Nanobody variants against a nuclear transport factor 2 family protein

The target is a nuclear transport factor 2 family protein from Erythrobacteraceae.

Target sequence: MTDSGAQRDTLSLLHAVIGGKEPPGALAERIADDAVFHSPVMHTPQEGRDLVMQYLGAALQLFSAYDFCYVREIVDGREAMLEFTLTIEGTFVNGIDVISFDEAGNINDFKVFLRPLQGMQKVREKMMAQMARG

Starting nanobody, numbered sequentially along the chain: QVQLVETGGGLVQAGGSLRLSCAASGNISSVFAFGWFRQAPGKQRELVAAIFPGGDTYYADSVKGRFTISRDNTKGSVYLQMNSLKPEDTAVYYCAAIEISPEFSFYTYWGRGTQVTVSS

In silico complex, binder last:
Amino acid sequence: MTDSGAQRDTLSLLHAVIGGKEPPGALAERIADDAVFHSPVMHTPQEGRDLVMQYLGAALQLFSAYDFCYVREIVDGREAMLEFTLTIEGTFVNGIDVISFDEAGNINDFKVFLRPLQGMQKVREKMMAQMARG
Amino acid sequence: QVQLVETGGGLVQAGGSLRLSCAASGNISSVFAFGWFRQAPGKQRELVAAIFPGGDTYYADSVKGRFTISRDNTKGSVYLQMNSLKPEDTAVYYCAAIEISPEFSFYTYWGRGTQVTVSS
């Protein structure tokens, strides 16, 4: 109960951020100090709360503009899989957030997988374009 | 604030090599990523290469396999090694420092640019 309660609160906050009810920065208090983020397009995992928030926050900002919707959620113990869809300028993107939680209910691992190839390429393209515009 | 100064541009024959350097100064600890962009006459500025925390890199398809971006974290320097240069690589090359704001928007600092000219 207590462990699953804190974890459930963290998941609820993630949904609230995606739905625009909370700013992405609200998640920072639910990211473990030693958390790791695994980008769908880059090899090297990003370690530590600050880097995880930077990558996750940037992804959430990008995705929120393109009809991001969680469509399936599976939770077992301290693991969650949240399937989502979005559409970027007519290109369909389907992905999974695979999330692990520590005993305090904080995110300590966040991994993103995307399909199809054209969707993954479009996400990368838009992220790089945002960096170019400043 | 971040200040960027590019050096190493110049005139080179096709097939030759150049190494661009970018000296970054100021509050560089907040920089998320560095990039090299280029702008040819009459064209829009385009991303050429970027380097991210942990050392992962990105390259535009037109330069992949010929250009290498690298970073010296101790000196705050970013480099672009350009091999097998083609006349199509002629452009002003800009160093860029990319920050992520507290609102998770990108903000980009630009250098003044250095000219690269590749002759036939």
């Amino acid at each position: 109960m207590t462990d699953s309660g804190a974890q459930r609160d963290t998941l609820s906050l993630l949904h609230a951020v995606i739905g625009g009810k909370e700013p992405p920065g609200a998640l920072a208090e639910r990211i473990a100090d030693d958390a790791v983020f695994h980008s769908p397009v880059m090899h090297t995992p990003q370690e530590g709360r600050d880097l995880v928030m930077q990558y996750l926050g940037a992804a959430l900002q990008l995705f929120s503009a393109y009809d991001f919707c969680y469509v399936r959620e599976i939770v077992d113990g301290r693991e969650a899989m949240l399937e989502f869809t979005l559409t970027i300028e007519g290109t369909f993107v389907n992905g999974i957030d695979v999330i692990s939680f520590d005993e305090a209910g904080n995110i300590n691992d966040f991994k993103v997988f995307l399909r199809p190839l054209q969707g993954m390429q479009k996400v990368r393209e838009k992220m790089m374009a945002q960096m170019a515009r400043g | 604030q971040v200040q960027l100064v590019e050096t190493g541009g110049g005139l080179v024959q096709a097939g030759g090599s150049l190494r661009l350097s970018c000296a970054a100064s100021g509050n560089i600890s907040s920089v998320f990523a560095f990039g090299w962009f280029r702008q040819a006459p009459g064209k829009q500025r385009e991303l050429v290469a970027a380097i991210f925390p942990g050392g992962d890199t990105y390259y535009a398809d037109s330069v992949k396999g010929r250009f290498t971006i690298s970073r010296d974290n101790t000196k705050g320097s970013v480099y672009l090694q350009m091999n097998s240069l083609k006349p199509e690589d002629t452009a002003v090359y800009y160093c860029a420092a990319i920050e992520i704001s507290p609102e998770f928007s990108f903000y980009t600092y630009w250098g003044r640019g250095t000219q690269v000219t590749v002759s036939s």

All structures and binding effects described here are computed predictions, and none comes from experiment.

The first mutant, Phe52→Ser with Gly54→Asp in the binder's CDR2, is predicted to bind far worse than the starting design, which remains the template. Phe52 rests against target Met42, Met128 and Met131, while Gly54 grazes target Thr44. The mutant cannot be placed reliably on the target. Losing an aromatic ring among methionines is a plausible cause, but the added charge may also contribute.

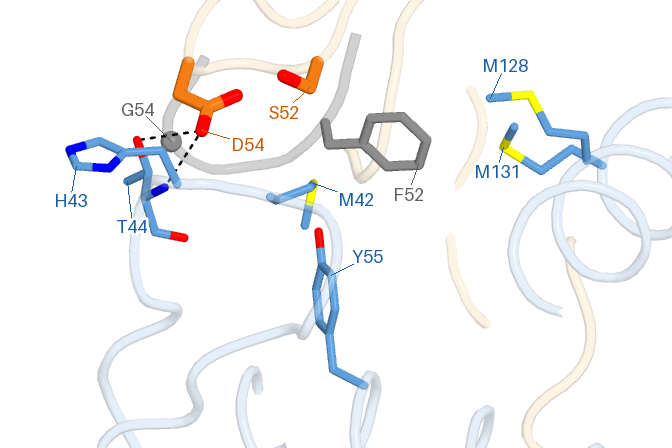
Phe52→Ser and Gly54→Asp near target Met42, Thr44, Met128 and Met131, with old side chains gray, new ones orange and target residues blue. Each close-up shows one of several predicted models, with close polar atoms joined by dashes; the text counts only contacts that most of the models share.

Pro102→Leu in CDR3 makes the nanobody less likely to bind, by the model. Neither side chain engages the target consistently, but binder Asp56 loses its packing against target Thr44. The effect is presumably indirect, and the template is unchanged.

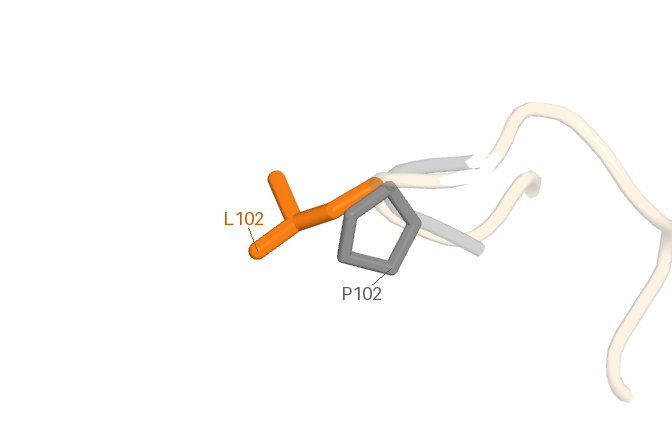
Pro102→Leu, with no target residue near enough to be drawn.

Pro53→Leu in CDR2 with Ile98→Leu in CDR3 is predicted to destabilize the complex greatly. In the template, Pro53 lies against target Leu51 and hydrogen-bonds through its backbone to target Gln46, and Ile98 meets target Met131. The mutant yields no dependable binding geometry. Both replacements are nonpolar, so shape may be the problem, though either could be responsible.

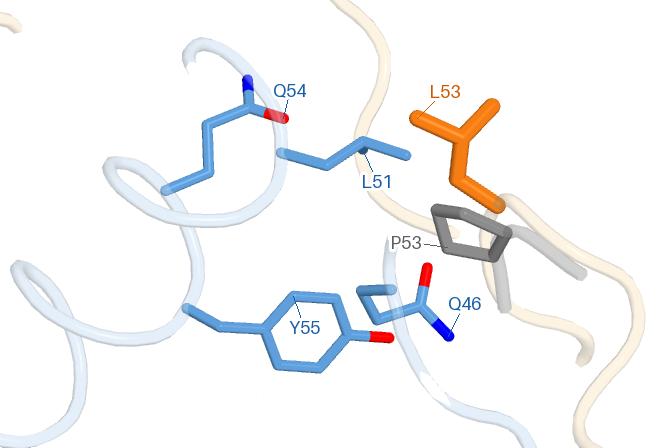
Pro53→Leu, overlaid on the template's pose, with target Gln46, Leu51, Gln54 and Tyr55.

The CDR3 pair Ile98→Met and Glu103→Asp is predicted to bind much worse. Met98 still meets target Met131, and Asp103, like the glutamate, only brushes target Gln61. Binder Pro53 loses target Leu51, but the contacts hardly account for so large an effect.

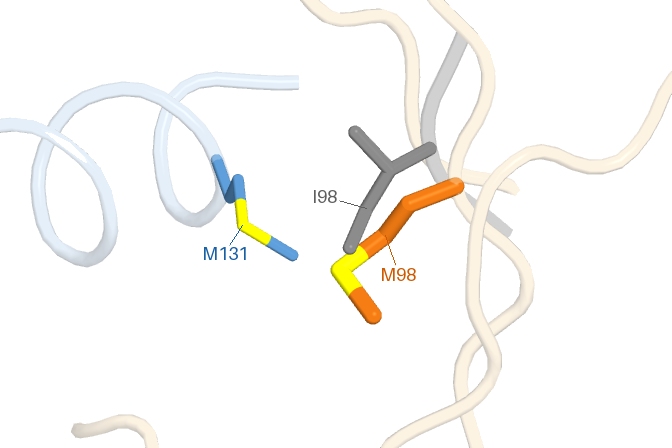
Ile98→Met beside target Met131.

With Glu99→Phe and Pro102→Leu in CDR3, the nanobody is more likely to bind, by the model, and this mutant becomes the template. Neither position has a lasting target contact before or after. Elsewhere, binder Phe32 gains a backbone hydrogen bond to target Tyr55, binder Phe52 reaches the same tyrosine, and binder Asp56 packs against target His43. Binder Leu47, Tyr58 and Thr108 give up contacts with target Met128, Arg124 and Met131, respectively. Since Pro102→Leu alone was unfavorable, Phe99 probably matters, by itself or with Leu102, perhaps by reshaping the loop.

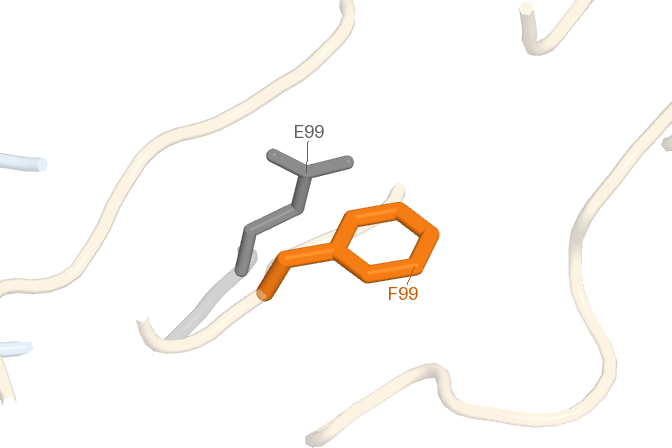
Glu99→Phe, with no target residue within drawing range.

Pro53→Thr and Tyr58→Val, both in CDR2, are together predicted to destabilize the complex and are not retained. Val58 preserves the tyrosine's contact with target Met128, but Thr53 loses the proline's hold on target Gln46 and Leu51. The new links from binder Phe32 to target Tyr55 and from binder Asp56 to target His43 also disappear. Proline's rigid ring may keep this loop in register, although neither replacement is isolated.

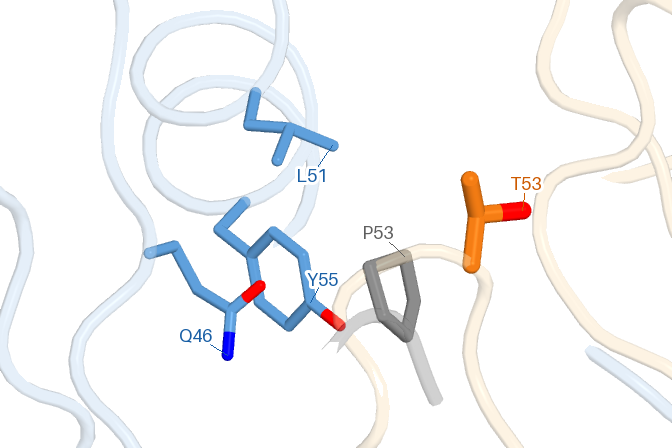
Pro53→Thr near target Gln46, Leu51 and Tyr55.

The mutant carrying Asp56→Ser in CDR2 and Phe104→Pro in CDR3 is far less likely to bind, by the model. Asp56 hydrogen-bonds to the backbone of target His43 and Thr44 and to the Thr44 side chain, whereas Ser56 only rests on target Met42. Pro104 keeps target Pro24 and Gln61, adding a backbone hydrogen bond to the latter, but loses Gly25, Met53 and Gly57. Binder Pro53 also releases target Gln46 and Leu51. A short, neutral serine may be a poor substitute for a carboxylate that grips a target loop, though both sites lose contacts.

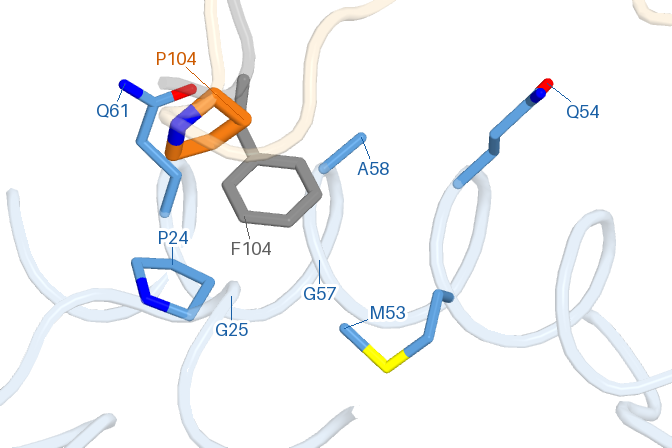
Phe104→Pro with target Pro24, Gly25, Met53, Gly57 and Gln61.

Combining Phe52→Leu in CDR2 with Glu103→Leu in CDR3 is predicted to make binding far worse, and the model finds no trustworthy placement. In the template, Phe52 spans target Met42, Tyr55, Met128 and Met131, while Glu103 only skims target Gln61. As with serine, the result suggests that this pocket prefers a broad aromatic ring, but again a second replacement is present.

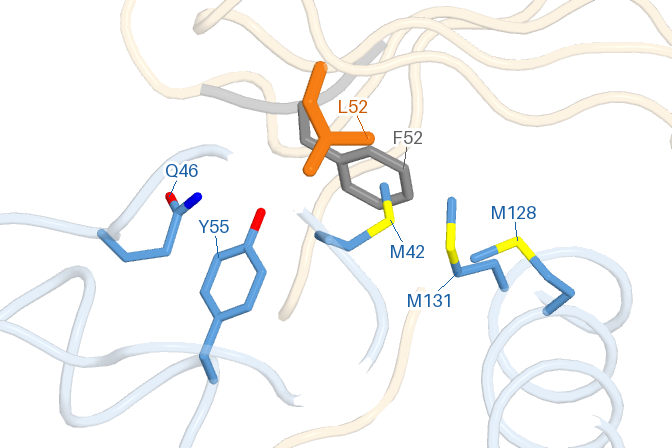
Phe52→Leu among target Met42, Tyr55, Met128 and Met131.

Phe104→Gly with Thr108→Ser, both in CDR3, is predicted to bind worse than the template. Glycine gives up the ring's packing and merely grazes target Gly57, Ala58 and Gln61. Ser108, like the threonine, sits loosely by target Met131 and Gly134. Binder Glu103 gains a backbone hydrogen bond to target Gln61, but binder Phe32 and Phe52 lose interactions around target Gln54 and Tyr55, which may explain the decline.

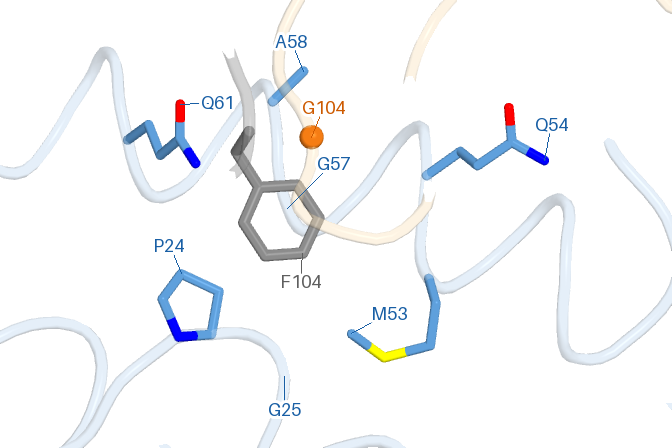
Phe104→Gly near target Pro24, Met53, Gly57, Ala58 and Gln61.

A large destabilization of the complex is predicted for Ser30→Tyr in CDR1 with Gly54→Leu in CDR2. Tyr30 stays marginal, near target Asp50 as well as the Gln54 that serine approached, and Leu54 now presses on target Thr44. Meanwhile binder Pro53 loses its hydrogen bond to target Gln46, and binder Phe32 and Phe52 lose interactions with target Tyr55. The added bulk may push the loops out of position.

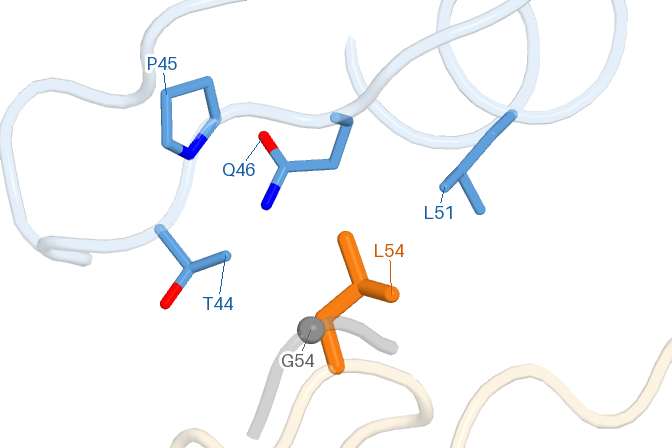
Gly54→Leu beside target Thr44, Pro45, Gln46 and Leu51.

The CDR3 replacement Ile100→Val is predicted to stabilize the complex and is carried into the template. Isoleucine lies against target Gln54 and Ala58, whereas valine keeps only Gln54 but adds a backbone hydrogen bond to it. Binder Leu102 now bonds backbone to backbone with target Gly25, and binder Phe104 and Phe106 reach target Leu60 and Ala58, respectively. Binder Lys64 also moves away from the like-charged target Arg124, while binder Asp56 keeps only its backbone bond at target Thr44. The smaller side chain may let CDR3 settle closer to the target helix.

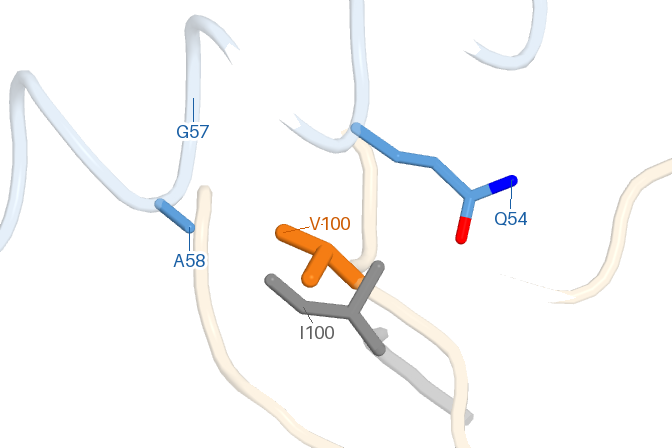
Ile100→Val with target Gln54, Gly57 and Ala58.

Ser105→Asp with Thr108→Ser in CDR3 leaves predicted binding essentially unchanged, and the template stands. Asp105 forms a hydrogen bond to target Gln61 that serine lacked, and position 108 remains on the fringe near target Gly134. A bond at the rim may add little because it competes with water.

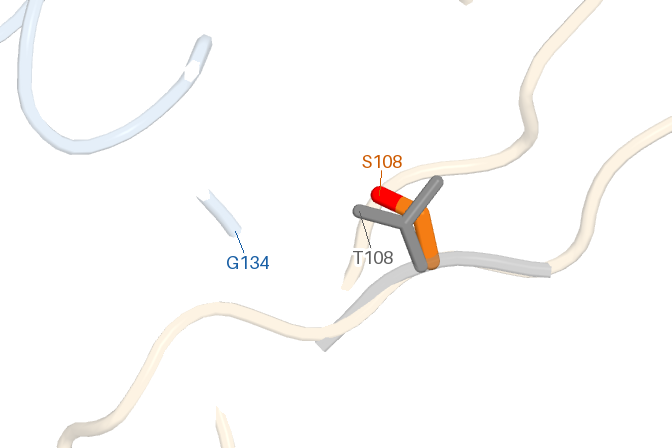
Thr108→Ser near target Gly134.

The CDR3 mutant Ser101→Asn with Phe104→Gly is predicted to bind better and becomes the template. Position 101 stays clear of the target. Gly104 abandons the ring's packing on target Val17, Pro24, Met53, Gly57, Leu60 and Gln61, leaving only glancing contacts, and target Ala58 passes from binder Phe32 to binder Val100. The contacts do not explain the gain. Because Gly104 appeared earlier in an unfavorable mutant, its effect may depend on neighbors such as Val100 and Asn101.

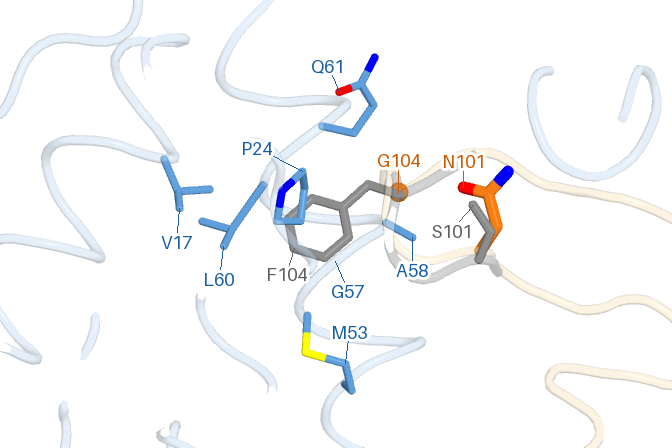
Ser101→Asn and Phe104→Gly with target Val17, Pro24, Met53, Gly57, Leu60 and Gln61.

By the model, Phe106→Gly in CDR3 makes binding far less likely. The ring bridges target Ala58 and the helix bearing Met127, Gln130 and Met131, and glycine holds none of these. Binder Leu102 trades its hydrogen bond to target Gly25 for packing on Pro24 and Leu27, and binder Phe32 regains target Ala58, without making up the loss. This single replacement points to Phe106 as a hydrophobic anchor.

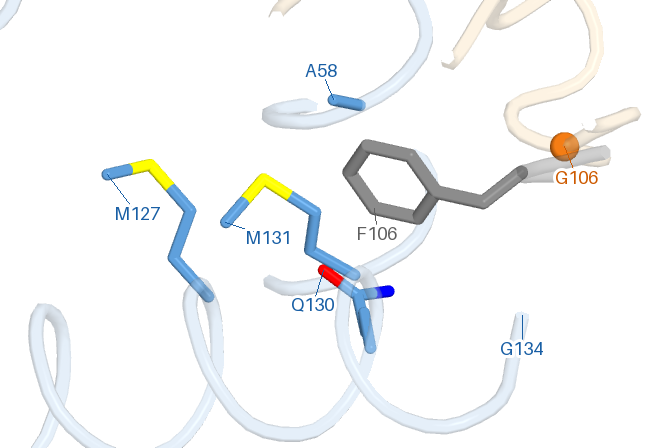
Phe106→Gly with target Ala58, Met127, Gln130 and Met131.

Val100→Leu with Phe106→Leu in CDR3 is predicted to bind much worse. Leu100 keeps the valine's contacts and adds target Tyr55, but Leu106 retains only target Gln130 and Met131, losing Ala58 and Met127. Binder Ser30 and Phe32 lose interactions with target Gln54 and Tyr55, and new hydrogen bonds to target Gln61 and Arg124 do not compensate. Leucine may be too short at 106, too bulky at 100, or both.

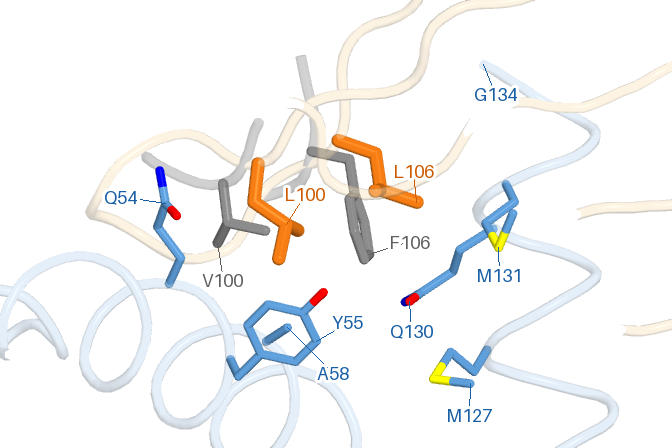
Val100→Leu and Phe106→Leu with target Gln54, Tyr55, Ala58, Met127, Gln130 and Met131.

Val31→Ile in CDR1 is predicted to destabilize the complex. Valine only brushes target Leu51, and isoleucine adds an equally faint contact with target Gln54. Binder Ser105 gains a hydrogen bond to target Gln61, while binder Pro53 loses packing against target Gln46. The extra methyl group may nudge CDR2, but the contacts give no firm explanation.

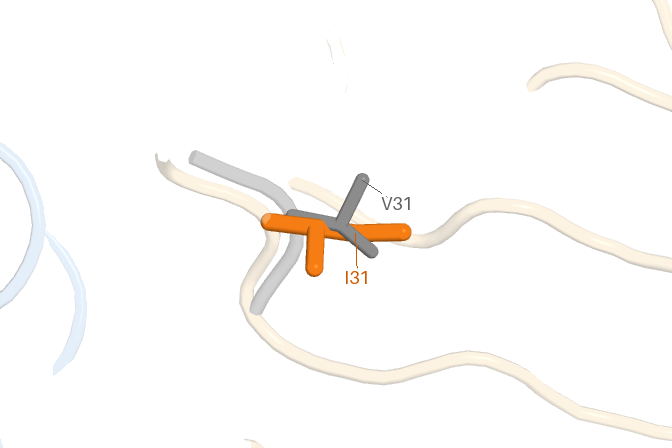
Val31→Ile, with no target residue close enough to be shown.

Glu103→Tyr in CDR3 leaves the nanobody about as likely to bind, by the model, and is not adopted. Glutamate skirts target Pro23, Pro24 and Gln61, whereas tyrosine lies against Pro23. Aromatic rings pair well with proline, but this peripheral contact seems to add little.

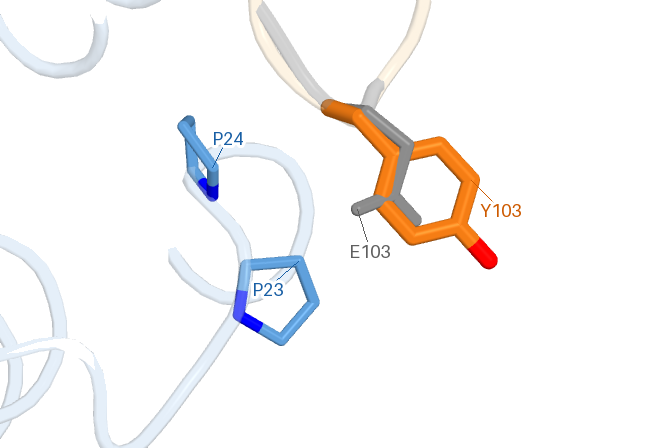
Glu103→Tyr beside target Pro23 and Pro24.

The best design carries Glu99→Phe, Ile100→Val, Ser101→Asn, Pro102→Leu and Phe104→Gly, all in CDR3. It is predicted to bind far better than the starting nanobody, with a confidently modelled interface.

Final sequence: QVQLVETGGGLVQAGGSLRLSCAASGNISSVFAFGWFRQAPGKQRELVAAIFPGGDTYYADSVKGRFTISRDNTKGSVYLQMNSLKPEDTAVYYCAAIFVNLEGSFYTYWGRGTQVTVSS

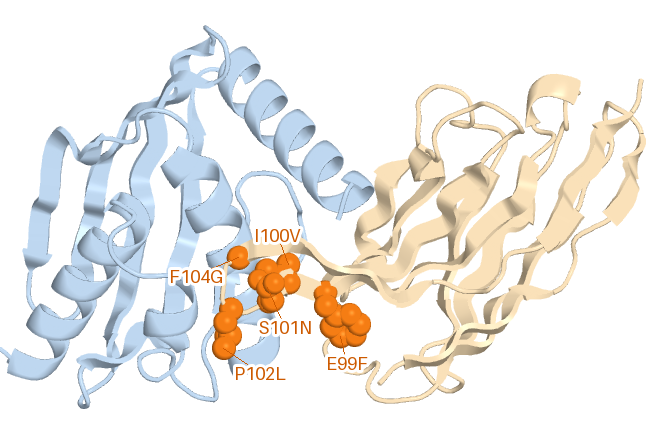
The final complex, with the target pale blue, the binder pale orange and the side chains that differ from the start as orange spheres.

Against this target, the predictions favor aromatic side chains on a methionine-rich surface. Binder Phe52 sits among target Met42, Met128 and Met131, and binder Phe106 joins target Ala58 to Met127, Gln130 and Met131, with support from binder Phe32, Tyr58 and Ile98. The evidence is most direct for Phe106. Around this core, the predictions favor keeping binder Pro53 by target Gln46 and Leu51, glycine at binder position 54, and the binder's Asp56 carboxylate at the backbone of target His43 and Thr44. They also favor a compact valine at binder position 100, in a fit that brings backbone hydrogen bonds to target Gly25, Gln54 and Tyr55.

The changes to avoid, by the model, are shrinking binder Phe52 or Phe106, replacing Pro53 or Asp56, and adding bulk at binder positions 30, 31, 54 or 100, although many of these were tried only in pairs. Extra rim contacts from binder positions 103 and 105 bring no predicted benefit, and the ring at 104 is dispensable in the final loop. Overall, the predictions favor a CDR3 that seats the core well over one that simply touches more of the target.